Nanobody mutations against a bacterial winged helix-turn-helix transcriptional regulator

Target: MATAQRIEKAFDALGDPTRRAVFRRVRRGNRSVREIADGMKVSRPAVSQHLKVLKSAGLVLVQVDGARRLYGIDPNGIETLKEWLDGFWDTTLEAFKRAAEQEQARSEN

Starting nanobody, numbered sequentially: DVQLVESGGGLVQAGGSLGLSCAASGTLSMFDAIGWYRQAPGKQREMVATSTGTGKIYYADSAKGRFTISRDNAKNTVYLQMNSLKPEDTAVYYCNYLELDLRRGLQAYWGQGTQVTVSS

The predicted pose of the binder on its target:
Amino acid sequence: MATAQRIEKAFDALGDPTRRAVFRRVRRGNRSVREIADGMKVSRPAVSQHLKVLKSAGLVLVQVDGARRLYGIDPNGIETLKEWLDGFWDTTLEAFKRAAEQEQARSEN
Amino acid sequence: DVQLVESGGGLVQAGGSLGLSCAASGTLSMFDAIGWYRQAPGKQREMVATSTGTGKIYYADSAKGRFTISRDNAKNTVYLQMNSLKPEDTAVYYCNYLELDLRRGLQAYWGQGTQVTVSS
Repeated sequence: MATAQRIEKAFDALGDPTRRAVFRRVRRGNRSVREIADGMKVSRPAVSQHLKVLKSAGLVLVQVDGARRLYGIDPNGIETLKEWLDGFWDTTLEAFKRAAEQEQARSEN
Repeated sequence: DVQLVESGGGLVQAGGSLGLSCAASGTLSMFDAIGWYRQAPGKQREMVATSTGTGKIYYADSAKGRFTISRDNAKNTVYLQMNSLKPEDTAVYYCNYLELDLRRGLQAYWGQGTQVTVSS
């Protein structure tokens, strides 16, 4: 139940292309909003809002270091999502392989 | 939608090696699986190798030990290194991209295929 809710939040959080770009920049290391936004087409307030969504989904953490707020990967949230996805693919790829093997080479139109 | 462009196919002698690549138009993510299928004349299409966004790799028995799949997320590209090629590896090789989307479900995309011919 709680794990399923976290997975759904993570999917929702990573459904936005701009938010995925923000997340990729966080993956590079602990960074401030300014550092994450540097070179992006979106404003620092927009990046901050994306980070709030990512944090709520358990994908990023914030660490306060003096006057700075540094965003990094939440390893627990990422591991939970990875484990769920591994289980999903184990089952789903087998089913897809069978369907792809049974599919006609030519279209049935 | 995601577009897939395969390259690297061609003619090679048995025992030789060939590298395939597939460039995806979208950004590869932890929610995807991308890999290779092949179809030989008169045979059903079969999975060769698949790489998931979490880093897990699946190989068909016929590919294990001879083929290596890898991905470069910075280039949105997946590679298939094929070594110790046999005439039975002759087939059209297709890039396959599976996207898990909560709203749309599992979405499947296929490339146009690249011919691999292994001569004896």

Nothing here was measured; every structure and outcome came from computational prediction.

1. Predicted binding after N96D/L102D was about unchanged. Binder N96 had rested against target F96, which the aspartate only grazed. In CDR3, D102 kept the leucine's contact with target F11 but lost E8 and sat near the like charge of D12. Binder L106 picked up target T92, perhaps offsetting this. The starting design remained the baseline.

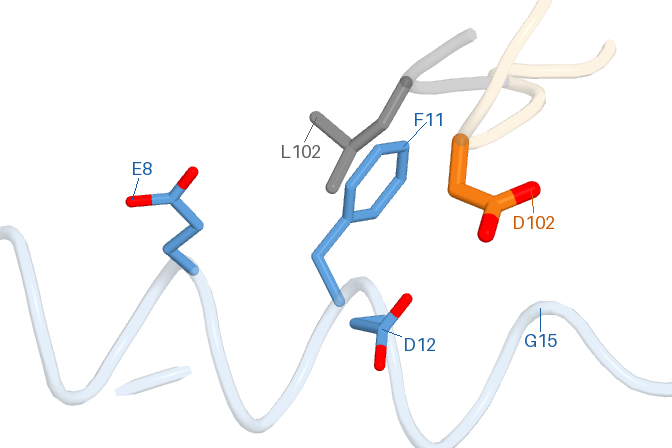
L102D near target E8, F11 and D12, with the old side chain gray, the new one orange and target residues blue. These views use one predicted model apiece and draw its polar contacts as dashes; only those that persist from model to model count as bonds in the text.

2. T54I/L98T/L100R sharply decreased predicted affinity, and the mutant had no reliable bound arrangement. Binder T54 had hydrogen-bonded to target D86, which an isoleucine side chain cannot do. Binder L98 had touched target W89 and F96, while L100 lay among F11, W84 and F88. Putting polar and charged groups against those rings was probably costly, though no mutation could be singled out.

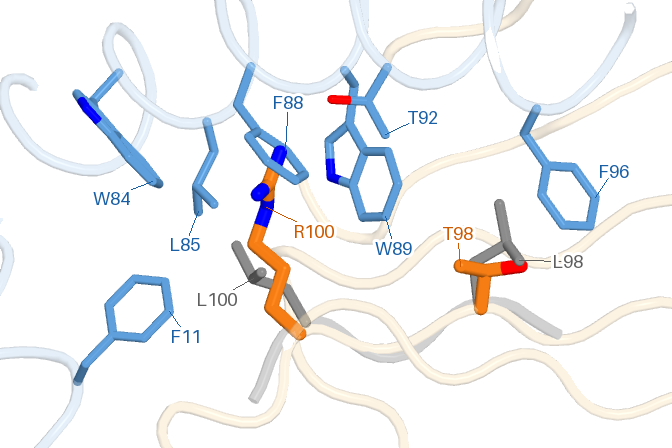
L100R and L98T laid onto the baseline structure, with target F11, W84, F88, W89 and F96.

3. On this prediction, T52V/L102M made binding much the same. In CDR2, V52 met target W89 as the similarly shaped threonine had, and binder M102 kept the leucine's contacts with target E8 and F11. These conservative swaps were not kept.

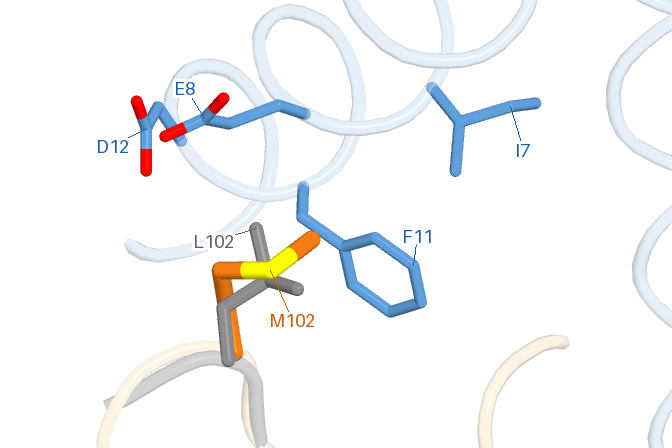
L102M beside target I7, E8, F11 and D12.

4. The predicted effect of D32V/L100K was strongly negative, with no dependable complex. Binder D32 had only brushed target W89, whereas L100 had occupied the aromatic patch of F11, W84 and F88. As in mutant 2, a positive charge at binder position 100 accompanied the loss, suggesting that this patch needed a nonpolar partner.

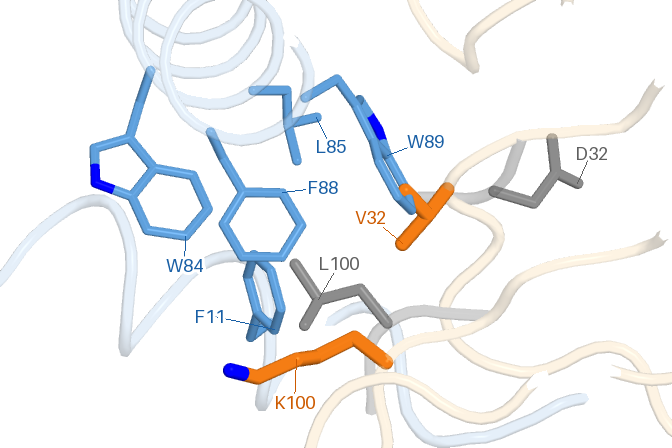
L100K and D32V laid onto the baseline structure, with target F11, W84, F88 and W89.

5. With L100F/L102I, predicted binding improved. Binder F100 set a ring against target W84 and F88, although it gave up F11. Binder I102 kept target E8 and F11 and also reached I7. Elsewhere, binder Q39 met target Q104, binder D101 met target F11, and binder R103 formed a salt bridge with target D12. The pair plausibly fitted this hydrophobic surface better and became the baseline.

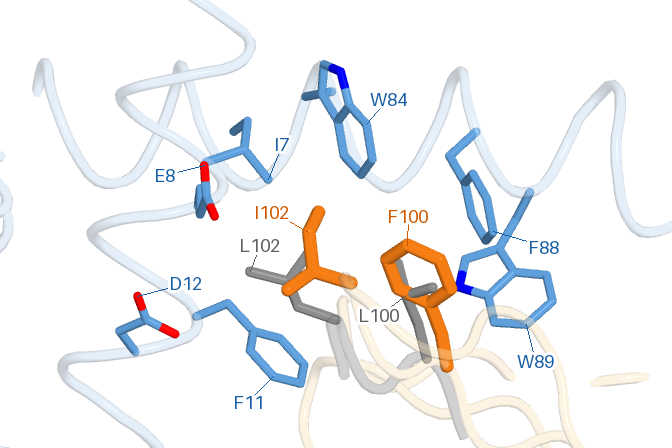
L100F and L102I with target I7, E8, F11, W84 and F88.

6. Once F31N/L106T was made, the binder was expected to grip more loosely than the baseline. In CDR1, F31 had nestled among target F11, L14, L81 and L85, but the small, polar asparagine reached only L85. Binder T106 still touched target W89, so the poorly filled hydrophobic pocket seemed the likelier cause.

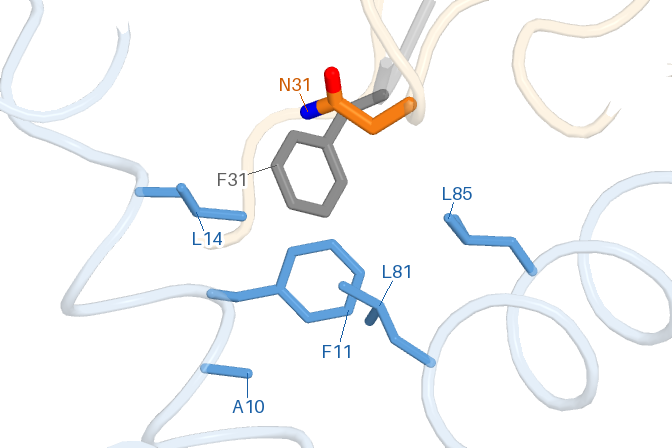
F31N among target F11, L14, L81 and L85.

7. Modelled binding after F31Y/L98F/D101E was greatly reduced. Binder Y31 retained only target L85, perhaps because the pocket could not accommodate its hydroxyl. Binder F98 still met target W89 and F96, but E101 lost the aspartate's contact with target F11. Farther away, framework R45 lost its hydrogen bond to the backbone of target A100.

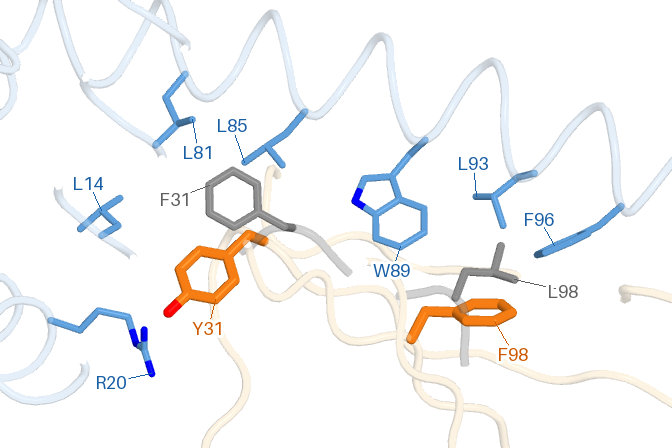
F31Y and L98F with target L14, L81, L85, W89 and F96.

8. K56S/A108M decreased predicted affinity. Binder K56 had lain against target D86 and formed a salt bridge with D90; serine offered only a hydrogen bond to D86. Binder M108 still touched target F96, but framework Y37 lost that ring, and Q39 and R45 also lost contacts. Either the missing charge or crowding by methionine could have been responsible.

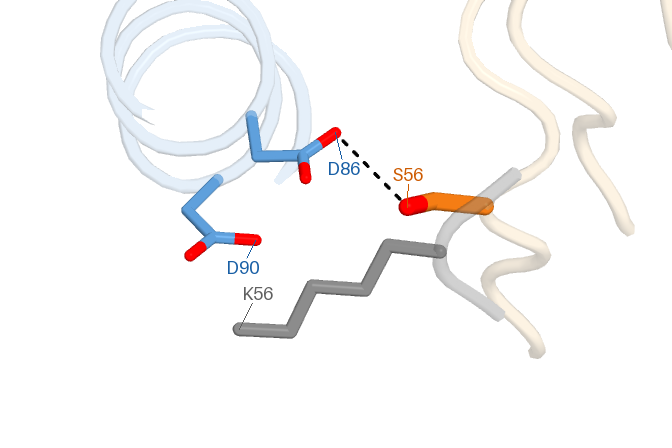
K56S beside target D86 and D90.

9. According to the model, T50Y/L98H made binding weaker. Binder Y50 kept the contact with target L93, and H98 kept W89 and F96. However, the binder's framework lost the same contacts as in mutant 8, with target F96, A100 and Q104. The added rings may have nudged the framework away from that helix.

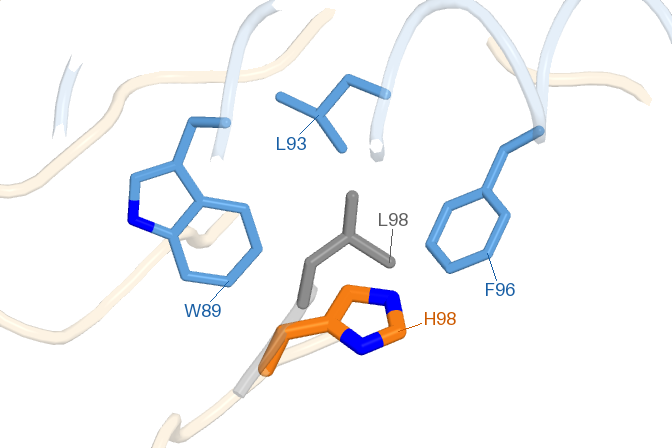
L98H with target W89, L93 and F96.

10. The computed effect of A33Y/Y58W/R103M was heavily negative, and no credible binding mode emerged. Binder A33 had sat against target W89, where tyrosine might not fit. Binder Y58 had touched target W89 and L93 and hydrogen-bonded to D90, and tryptophan lacks its hydroxyl. Methionine could not replace binder R103's salt bridges to target E8 and D12. Any of these could have mattered.

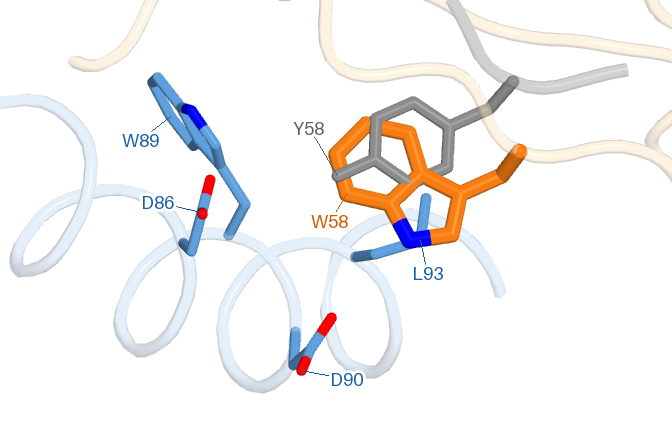
Y58W with target D86, W89, D90 and L93.

11. For S29L/T52I, the predicted verdict was improved binding. Binder S29 had made no lasting contact, but leucine reached target R20, whose long side chain offers some nonpolar surface. Binder I52 stayed against target W89 with a larger, greasier group. Binder F31 also gained a backbone hydrogen bond to target W89, and binder M47 reached target L93. Both mutations entered the baseline, their separate contributions unknown.

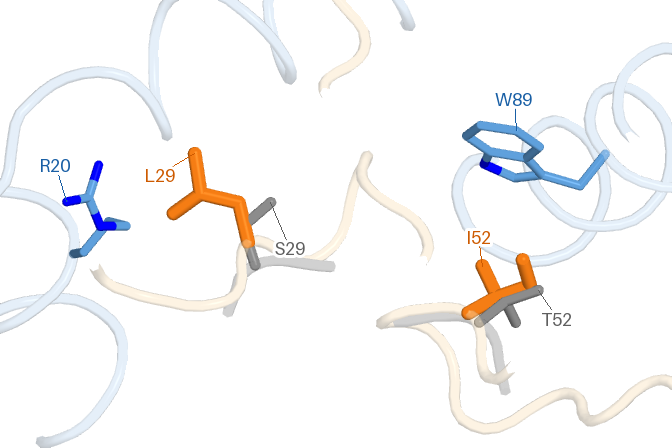
T52I and S29L with target W89 and R20.

12. With M30I/L98Y in place, the binder was predicted to hold far more loosely, and the model found no convincing complex. Binder M30 had lain against target L81 and L85, and L98 against W89 and F96. Isoleucine preserved hydrophobic character, so the bulky, hydroxyl-bearing tyrosine looked the more suspect.

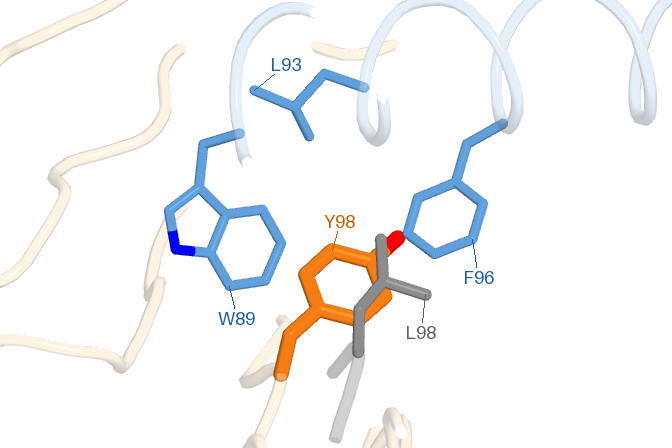
L98Y with target W89, L93 and F96.

13. Predicted binding after F31P/L98F fell steeply, again without a trustworthy arrangement. Binder F31 had contacted target A10, F11, L14, L81 and L85, and its backbone had bonded to W89. Proline could not fill that space and would restrict the loop. The mutant also repeated mutant 7's ring at binder position 98, so the blame could not be divided.

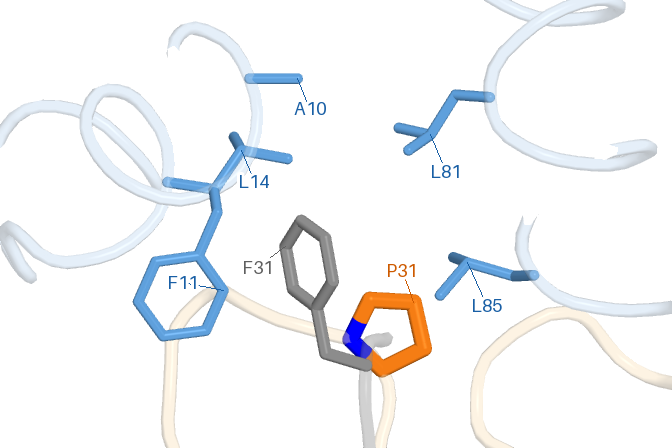
F31P laid onto the baseline structure, with target A10, F11, L14, L81 and L85.

14. D101E/R103S greatly decreased modelled affinity. Binder D101 had touched target F11, and R103 had paired with the acidic E8 and D12; neither replacement held a stable contact. Binder F100 also lost target W84, and binder I102 lost target I7. The original pair probably helped seat CDR3 so that its hydrophobic residues reached the target.

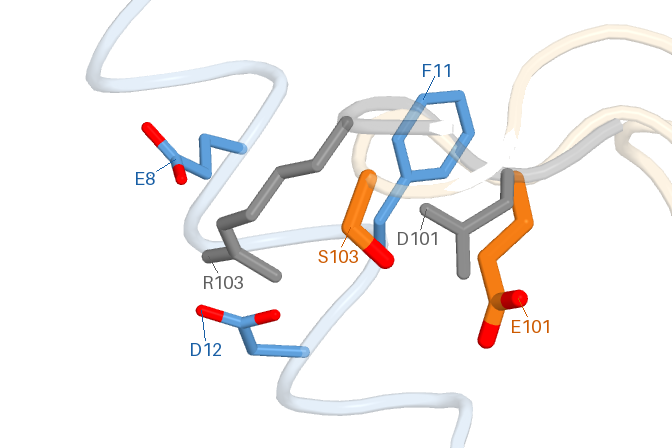
R103S and D101E near target E8, F11 and D12.

15. On this prediction, F31L/I52V made binding much weaker. Binder L31 kept target F11 and L85 but lost A10, L14, L81 and the backbone bond to W89. Binder V52 still touched target W89, while M47, F100 and I102 each lost some contact. Valine had been tolerated in mutant 3, so the likelier problem was that leucine, though hydrophobic, underfilled the pocket.

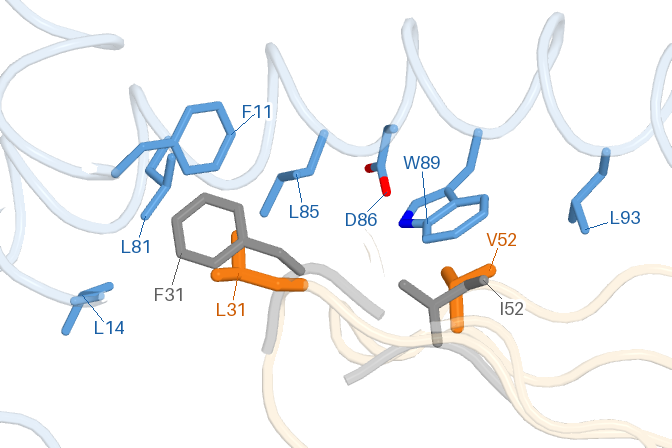
F31L and I52V with target F11, L14, L81, L85 and W89.

16. The predicted effect of M30I/E99K/I102F was positive. Binder I30 kept target L81 and L85, F102 kept I7, E8 and F11, and position 99 had no settled contact before or after. The contact pattern did not explain the gain, though a broader ring or a more positive loop might have suited this partly acidic helix. All three joined the baseline, and the tolerance of I30 pointed further toward L98Y in mutant 12.

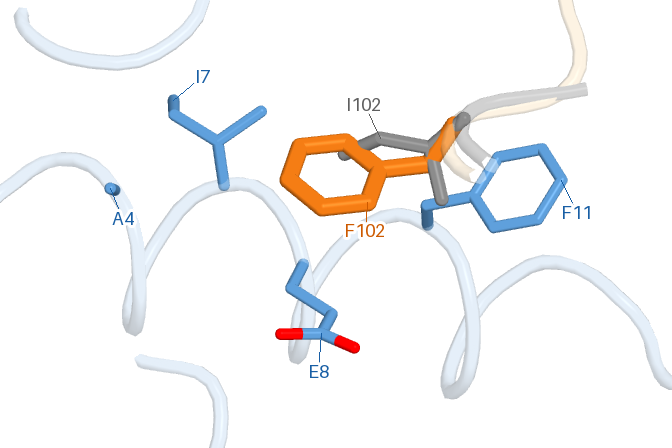
I102F with target A4, I7, E8 and F11.

17. For I57L/R104K, predicted binding held steady. Neither binder position had a persistent target contact before or after, and both swaps preserved their chemistry. Binder Y58 lost its hydrogen bond to the backbone of target D90 without evident cost, and the baseline stayed as it was.

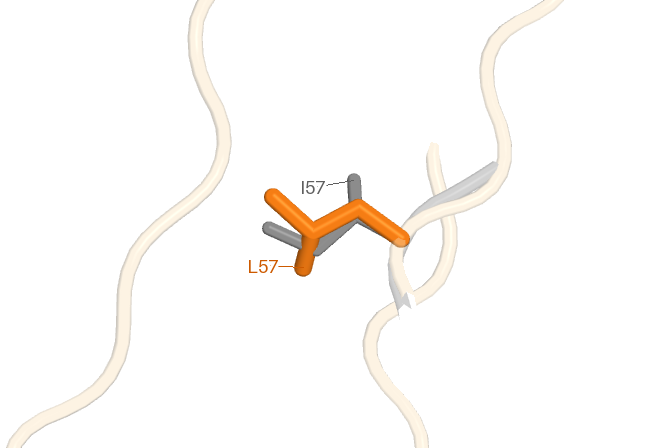
Close-up of binder mutation I57L.

The best design overall was mutant 16, carrying S29L/M30I/T52I/E99K/L100F/L102F. It was predicted to bind far better than the starting nanobody, with a confidently modelled interface.

Final sequence: DVQLVESGGGLVQAGGSLGLSCAASGTLLIFDAIGWYRQAPGKQREMVATSIGTGKIYYADSAKGRFTISRDNAKNTVYLQMNSLKPEDTAVYYCNYLKFDFRRGLQAYWGQGTQVTVSS

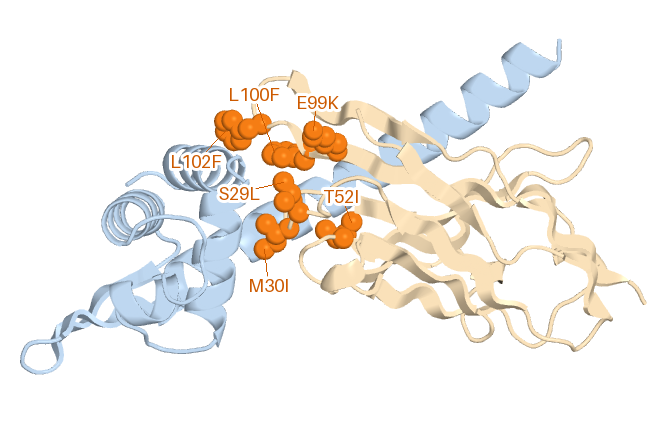
The final complex, with the target pale blue, the binder pale orange and side chains differing from the start as orange spheres.

Against this target, the predictions favored broad hydrophobic coverage of its helices. They favored phenylalanine at binder position 31, filling the pocket of target F11, L14, L81 and L85, and at binder position 100, against target W84 and F88. Binder position 102 was more forgiving, with phenylalanine in the best design. Aliphatic residues suited binder positions 29, 30 and 52, and leucine suited position 98, against target W89 and F96. Framework Y37 and W110 also covered target F96.

Around that core, the favored designs kept binder K56 and Y58 facing target D90, T54 facing D86, R103 facing E8 and D12, and R45 facing E103, along with binder D101 beside target F11.

The predictions argued against replacing binder F31, placing a positive charge at position 100, putting a ring at position 98, lengthening D101, or removing the charges of K56 and R103. Each of those changes came with other mutations, so the warnings are inferences, firmest where the pattern recurred.